# Side-chain swaps in a minibinder against ribosomal protein L30e

Target, 50S ribosomal protein L30e from an Altiarchaeales archaeon: MKKVRDEIASIVKTGKIVIGSKRVKKALLSGNIKFAIISRNCPNEIKEDIIYYSALSKIPYKIVDEDANDLGSICGKPFSISVIGVVDTENSEIFKGMRNGKN

Starting binder, 92 residues: SELEGLSPEEIKELKKKVREEIRKDYEEKIKSKEAREKLELILSGDYTLSEIEALEKYMMENKEEFRQLDIEDQDKLYNVIQDLKEELKAQQ

Predicted complex (target, then binder):
Amino acid sequence: MKKVRDEIASIVKTGKIVIGSKRVKKALLSGNIKFAIISRNCPNEIKEDIIYYSALSKIPYKIVDEDANDLGSICGKPFSISVIGVVDTENSEIFKGMRNGKN
Amino acid sequence: SELEGLSPEEIKELKKKVREEIRKDYEEKIKSKEAREKLELILSGDYTLSEIEALEKYMMENKEEFRQLDIEDQDKLYNVIQDLKEELKAQQ
């Protein structure tokens, strides 16, 4: 919980992220992110699109416990943010958990 | 893709239509006159990069007003603002 929030905040500081469902879908299709983060309360239509493009691109996703308001605040945006793409996985504990056989 | 092959004029009209749909949504949900006036500046006409950045600052300081939009509308508004910033930076 707090570990995931802290990691996302750290990633935001590097600027190696993609914010928002539209830009993350594009990044999935182009292979420009390493994994996607989806908020707990992401609307179903948006979530299903991201999962679909994640499967097509073979880029993993994680649904986190944080709400879209939480992710928006972490990203320094005035908006609820339901989807984030992570460009760089160096020292990412979230990504390591995905690689250890999680589907 | 349907967007491939669109002229610059057709793309401009599509963006205008999207902006008008967002204006309609925020008029139904955001009641603050000041918030609507700031959004109207961006969605209705000519604007500068500094005006967009001022809107973003205002939104950060007044988040509760913009929570009236549902998540899908906030996603659309975010995308429009980022697209506009990218276009204006490319013109400099």

The target site combined a loop from G76 to S82, which presented P78 and F79, with a basic patch at K22 and R23 and a region around P43, E45 and I46. The binder met it mainly through helix 5, supported by helices 3 and 4. All structures and binding outcomes here were computed, and none was measured.

Each mutant was made from, and compared with, the best design so far, called the template.

## R67N and L77H

Together, R67N and L77H were predicted to be deleterious. Binder R67 had only grazed target N69, while L77 had packed against target F79. The mutant could not be placed reliably on the target. A polar histidine may suit the phenyl ring less well than leucine, but either swap could have been responsible.

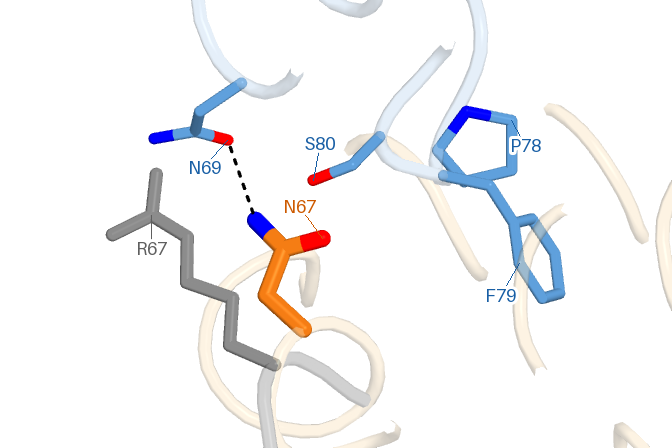
R67N near target N69 and P78 to S80, with the old side chain gray, the new one orange and target residues blue. The close-ups each come from a single predicted structure, whose polar contacts are dashed; some don't hold up in repeat predictions, and the text doesn't count them.

## Q74M and L77V

The modelled interaction got weaker with Q74M and L77V, and the binding pose became uncertain. Both binder residues had touched target F79, and Q74 had also hydrogen-bonded to the backbone of target S80. Methionine lacks glutamine's amide and valine has less reach than leucine, so either could have loosened the hold on this loop.

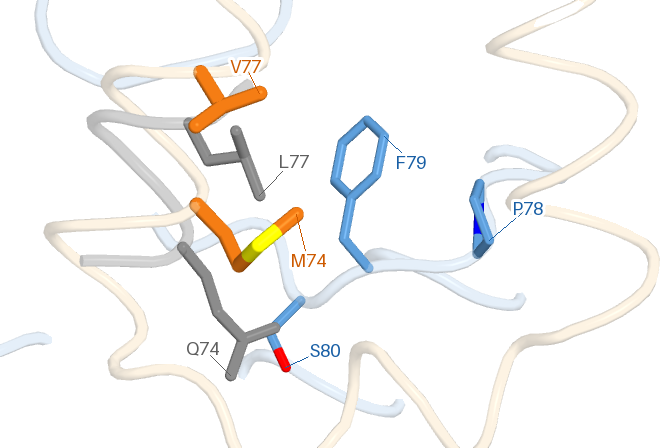
Q74M and L77V beside target P78, F79 and S80.

## D75Y and N79E

The pair D75Y and N79E was expected to hurt. Binder D75 had hydrogen-bonded to the side chain and backbone of target S21, and binder N79 had rested against target K22. No dependable pose emerged. Replacing a compact carboxylate with a bulky ring plausibly cost more than a new acid near K22 could repay.

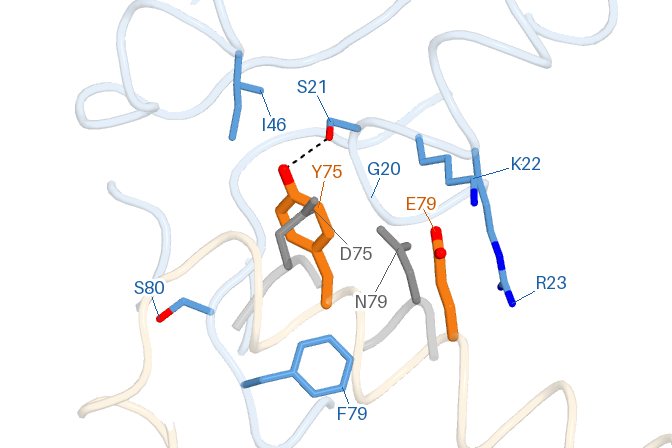
D75Y and N79E with target S21, K22, R23 and I46.

## L55A and M59A

L55A with M59A was predicted to be beneficial, and this mutant became the template. Binder position 55 had no lasting target contact in either form, while A59 still packed against target P78 and F79, as methionine had. Binder F66 gained contact with F79 as Q74 lost it, and binder Y78 reached target I81. Trimming the side chains may have let the surfaces settle differently.

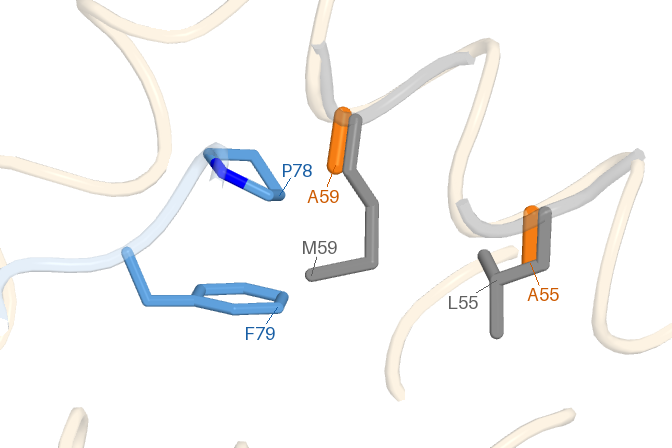
M59A and L55A with target P78 and F79.

## E72W

On this template, E72W was expected to hurt badly. Binder E72 had packed against target P43 and I46, close to the like charge of target E45. Tryptophan removed that repulsion, yet the mutant had no trustworthy pose, so the contacts could not explain the loss.

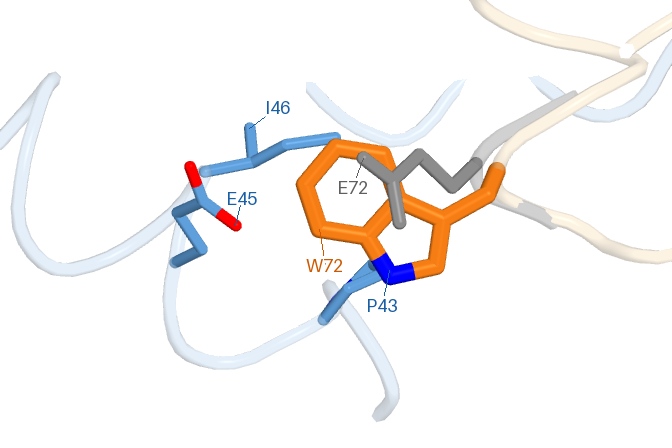
E72W beside target P43, E45 and I46.

## A59V and M60D

The modelled interaction became much weaker with A59V and M60D, leaving no clear placement. Binder A59 had touched target P78 and F79, and M60 had lain along target G76, K77 and P78. Aspartate put a short, charged group where a flexible nonpolar chain had packed, a likely penalty, though branched valine may also have fitted poorly.

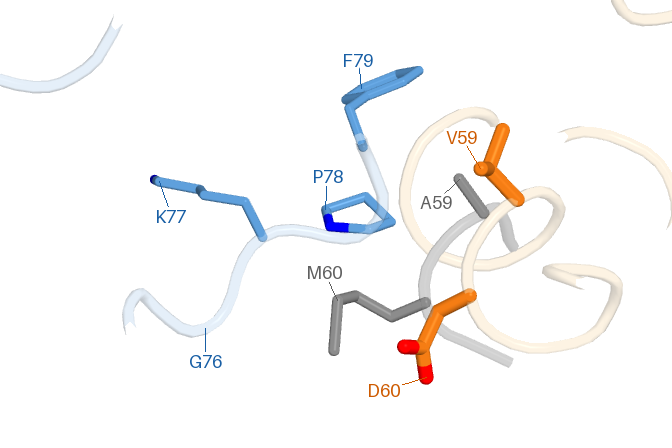
A59V and M60D against target G76 to F79.

## Q82E and K89R

Q82E and K89R were expected to help, and both were carried forward. Binder residue 82 packed against target R23 before and after, while residue 89 made no persistent target contact. Binder Y78 also picked up target G20. Extra negative charge beside R23 was a reasonable explanation, although no new salt bridge appeared and the swaps were not tested separately.

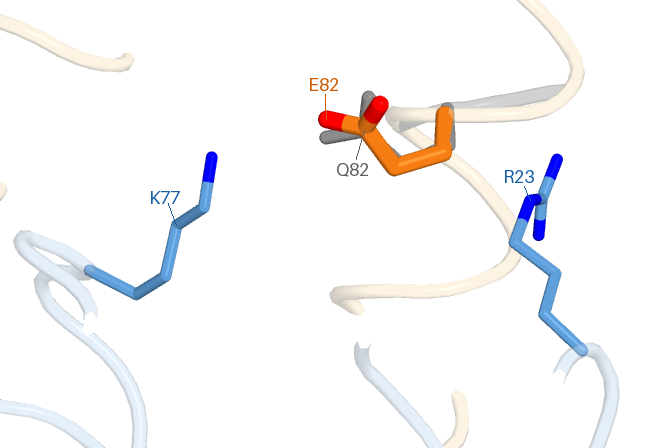
Q82E with target R23 and K77.

## L77I and D83R

Combining L77I with D83R was predicted to be strongly deleterious. Binder D83 had formed salt bridges with target K22 and R23, and L77 had packed on target F79. The mutant's position could not be established. Placing a positive charge against two others was the likelier cause, but isoleucine's different branching could have contributed.

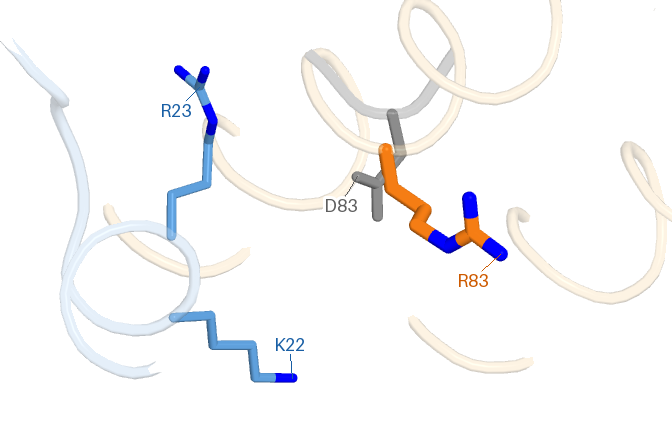
D83R facing target K22 and R23.

## R67F and N79V

R67F with N79V made the modelled interaction far weaker, with no convincing pose. In this template, binder R67 had hydrogen-bonded to target S73 and the backbone of target N69, while binder N79 lay against target K22. Both replacements were nonpolar, and phenylalanine could not reproduce arginine's bonds, which may account for part of the loss.

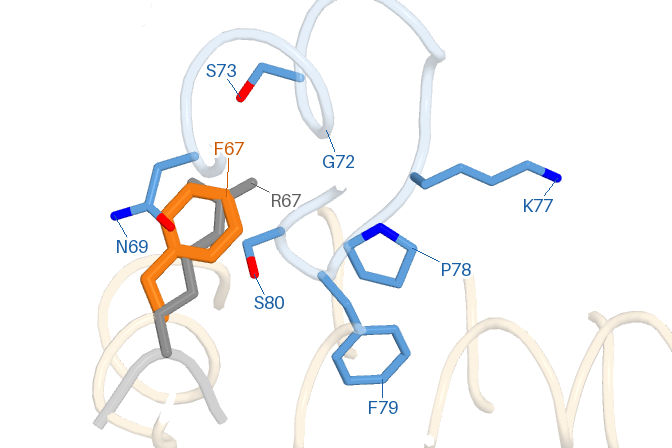
R67F near target N69, G72, S73 and the K77 to S80 stretch.

## Y47V

The single swap Y47V was predicted to be beneficial and entered the template. Neither tyrosine nor valine at this binder loop position made sustained contact with the target. The gain was presumably indirect, and the contacts did not account for it.

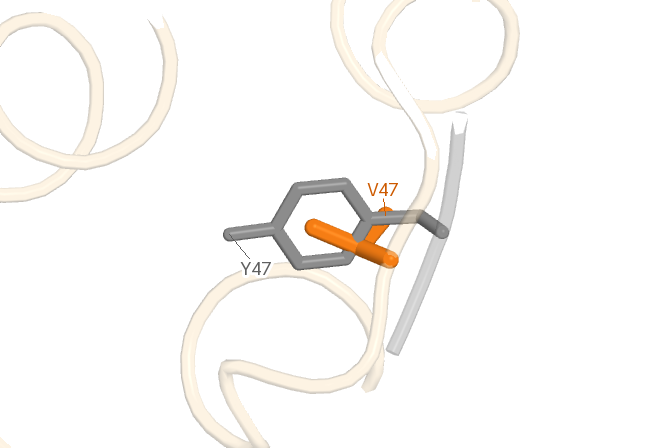
Y47V, with no target residue close enough to be drawn.

## E65Y

E65Y was predicted to be neutral, so the template was retained. Residue 65, in binder helix 4, had no regular partner on the target as either glutamate or tyrosine. That probably explained why such a large chemical change mattered so little.

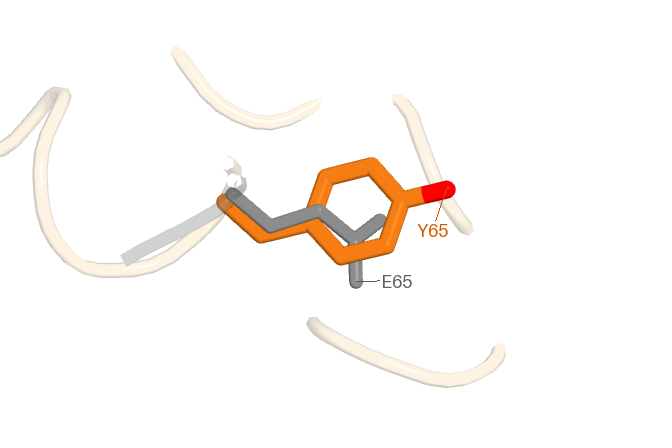
E65Y, with no target residue within drawing range.

## M60Y and E82Q

M60Y and E82Q together were expected to hurt. Binder M60 had spanned target G76, K77 and P78, whereas tyrosine touched only G76. Binder Q82 still packed against target R23 but lacked the negative charge, and binder Q74 added packing on target S80. Poorer coverage of the loop, the lost charge or both could explain the result.

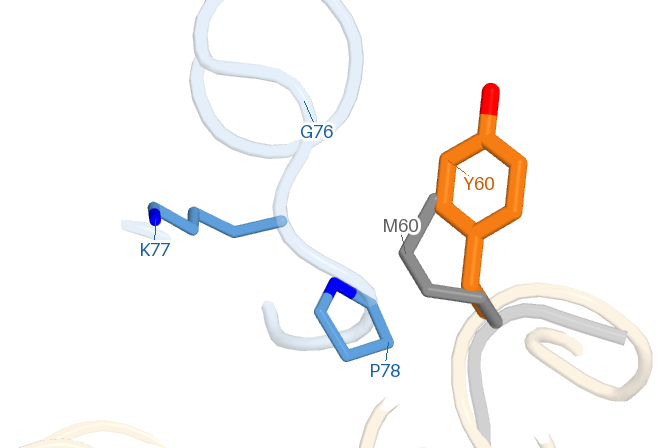
M60Y beside target G76, K77 and P78.

## Q74N

Q74N alone was predicted to be highly deleterious. Binder Q74 had hydrogen-bonded to both the backbone and side chain of target S80. Asparagine, one methylene shorter, packed on target F79 and S80 but kept only the backbone bond.

Elsewhere, binder R67 gained bonds to the backbone of target K77 and P78. Binder E72 gained contact with target I46 as D75 lost it, and binder Y78 left target G20. These shifts suggested that glutamine's length helped set the position of the whole helix.

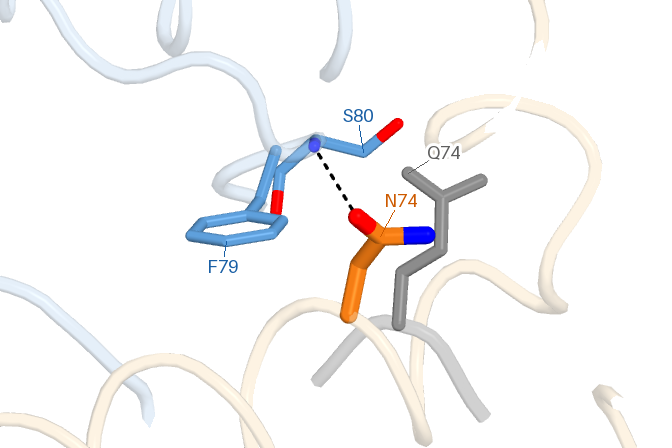
Q74N with target F79 and S80.

## E28K and I30F

With E28K and I30F, the modelled interaction was essentially unchanged, and neither swap was kept. These binder positions, in helix 1 and a loop, stayed out of steady contact with the target. Binder F66 lost its packing on target F79 without an evident net cost.

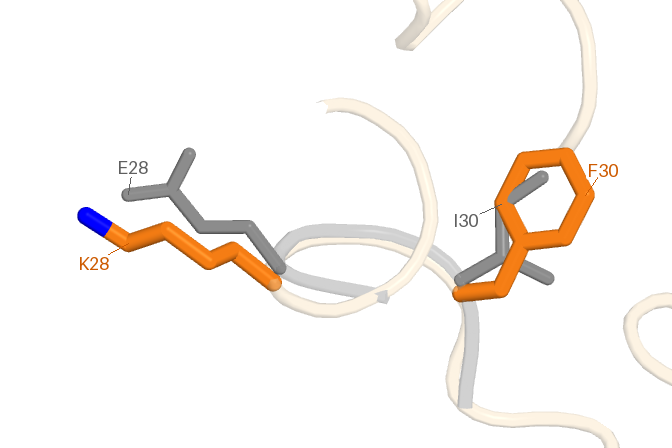
E28K and I30F, with no target residue near enough to be shown.

## I71S and Q74H

I71S and Q74H were expected to hurt severely, and the pose was left unresolved. Binder I71 had packed against target P43 and A68, and Q74 had bonded to target S80. Serine offered little nonpolar surface, and histidine probably could not match glutamine's bonding geometry, so two anchors may have gone at once.

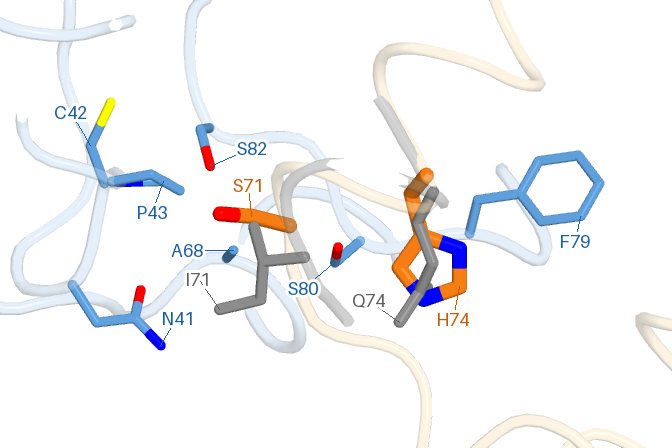
I71S and Q74H, laid onto the earlier design's pose, near target P43, A68, F79 and S80.

## E28K, E72W and D73S

The modelled interaction got stronger with E28K, E72W and D73S, and all three were kept. Binder W72 preserved the packing on target P43 and added a hydrogen bond to target E45, which an indole NH can donate. Binder positions 28 and 73 had no consistent target contacts before or after. Binder N79 gained a bond to target S21, and D83 gained packing on target K22.

E72W alone had fared very poorly on an earlier template. Its effect therefore seemed to depend on context, perhaps the neighboring D73S or the intervening swaps.

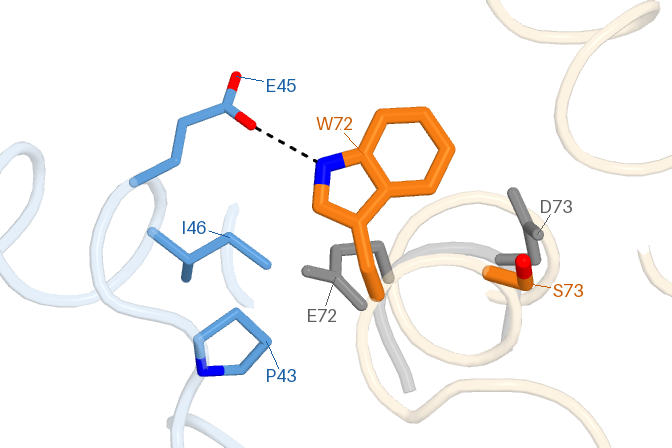
E72W and D73S with target P43, E45 and I46.

## The resulting design

This mutant was the overall best, with a confidently modelled interface and a far stronger predicted interaction than the start. It carried E28K, Y47V, L55A, M59A, E72W, D73S, Q82E and K89R.

Final binder: SELEGLSPEEIKELKKKVREEIRKDYEKKIKSKEAREKLELILSGDVTLSEIEAAEKYAMENKEEFRQLDIWSQDKLYNVIEDLKEELRAQQ

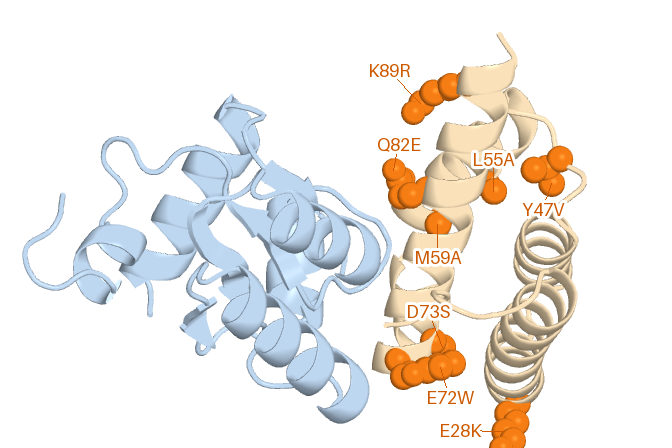
The final complex, with the target pale blue, the binder pale orange and side chains that differ from the start as orange spheres.

## What the target asks of a binder

The predictions favor nonpolar packing around target P78 and F79, supplied by a small binder A59, a flexible M60, and F66, L77 and I81. Binder Y78 extends this surface toward target I19 and I81, and binder I71 covers target P43 and A68.

They also favor well-placed polar groups. The clearest case is binder Q74 at target S80, supported by binder D75 and N79 at target S21 and binder R67 at target S73. Acidic binder residues at 82, 83 and 86 suit the basic target pair K22 and R23. Tryptophan at binder 72 can bond to target E45, but was favored in only one of two backgrounds.

The models argue most directly against shortening binder Q74. With less certainty, because the swaps came in pairs, they disfavor positive charge at binder 83, aspartate or tyrosine at 60, and replacing R67, I71, D75, L77 or N79 with the residues tried.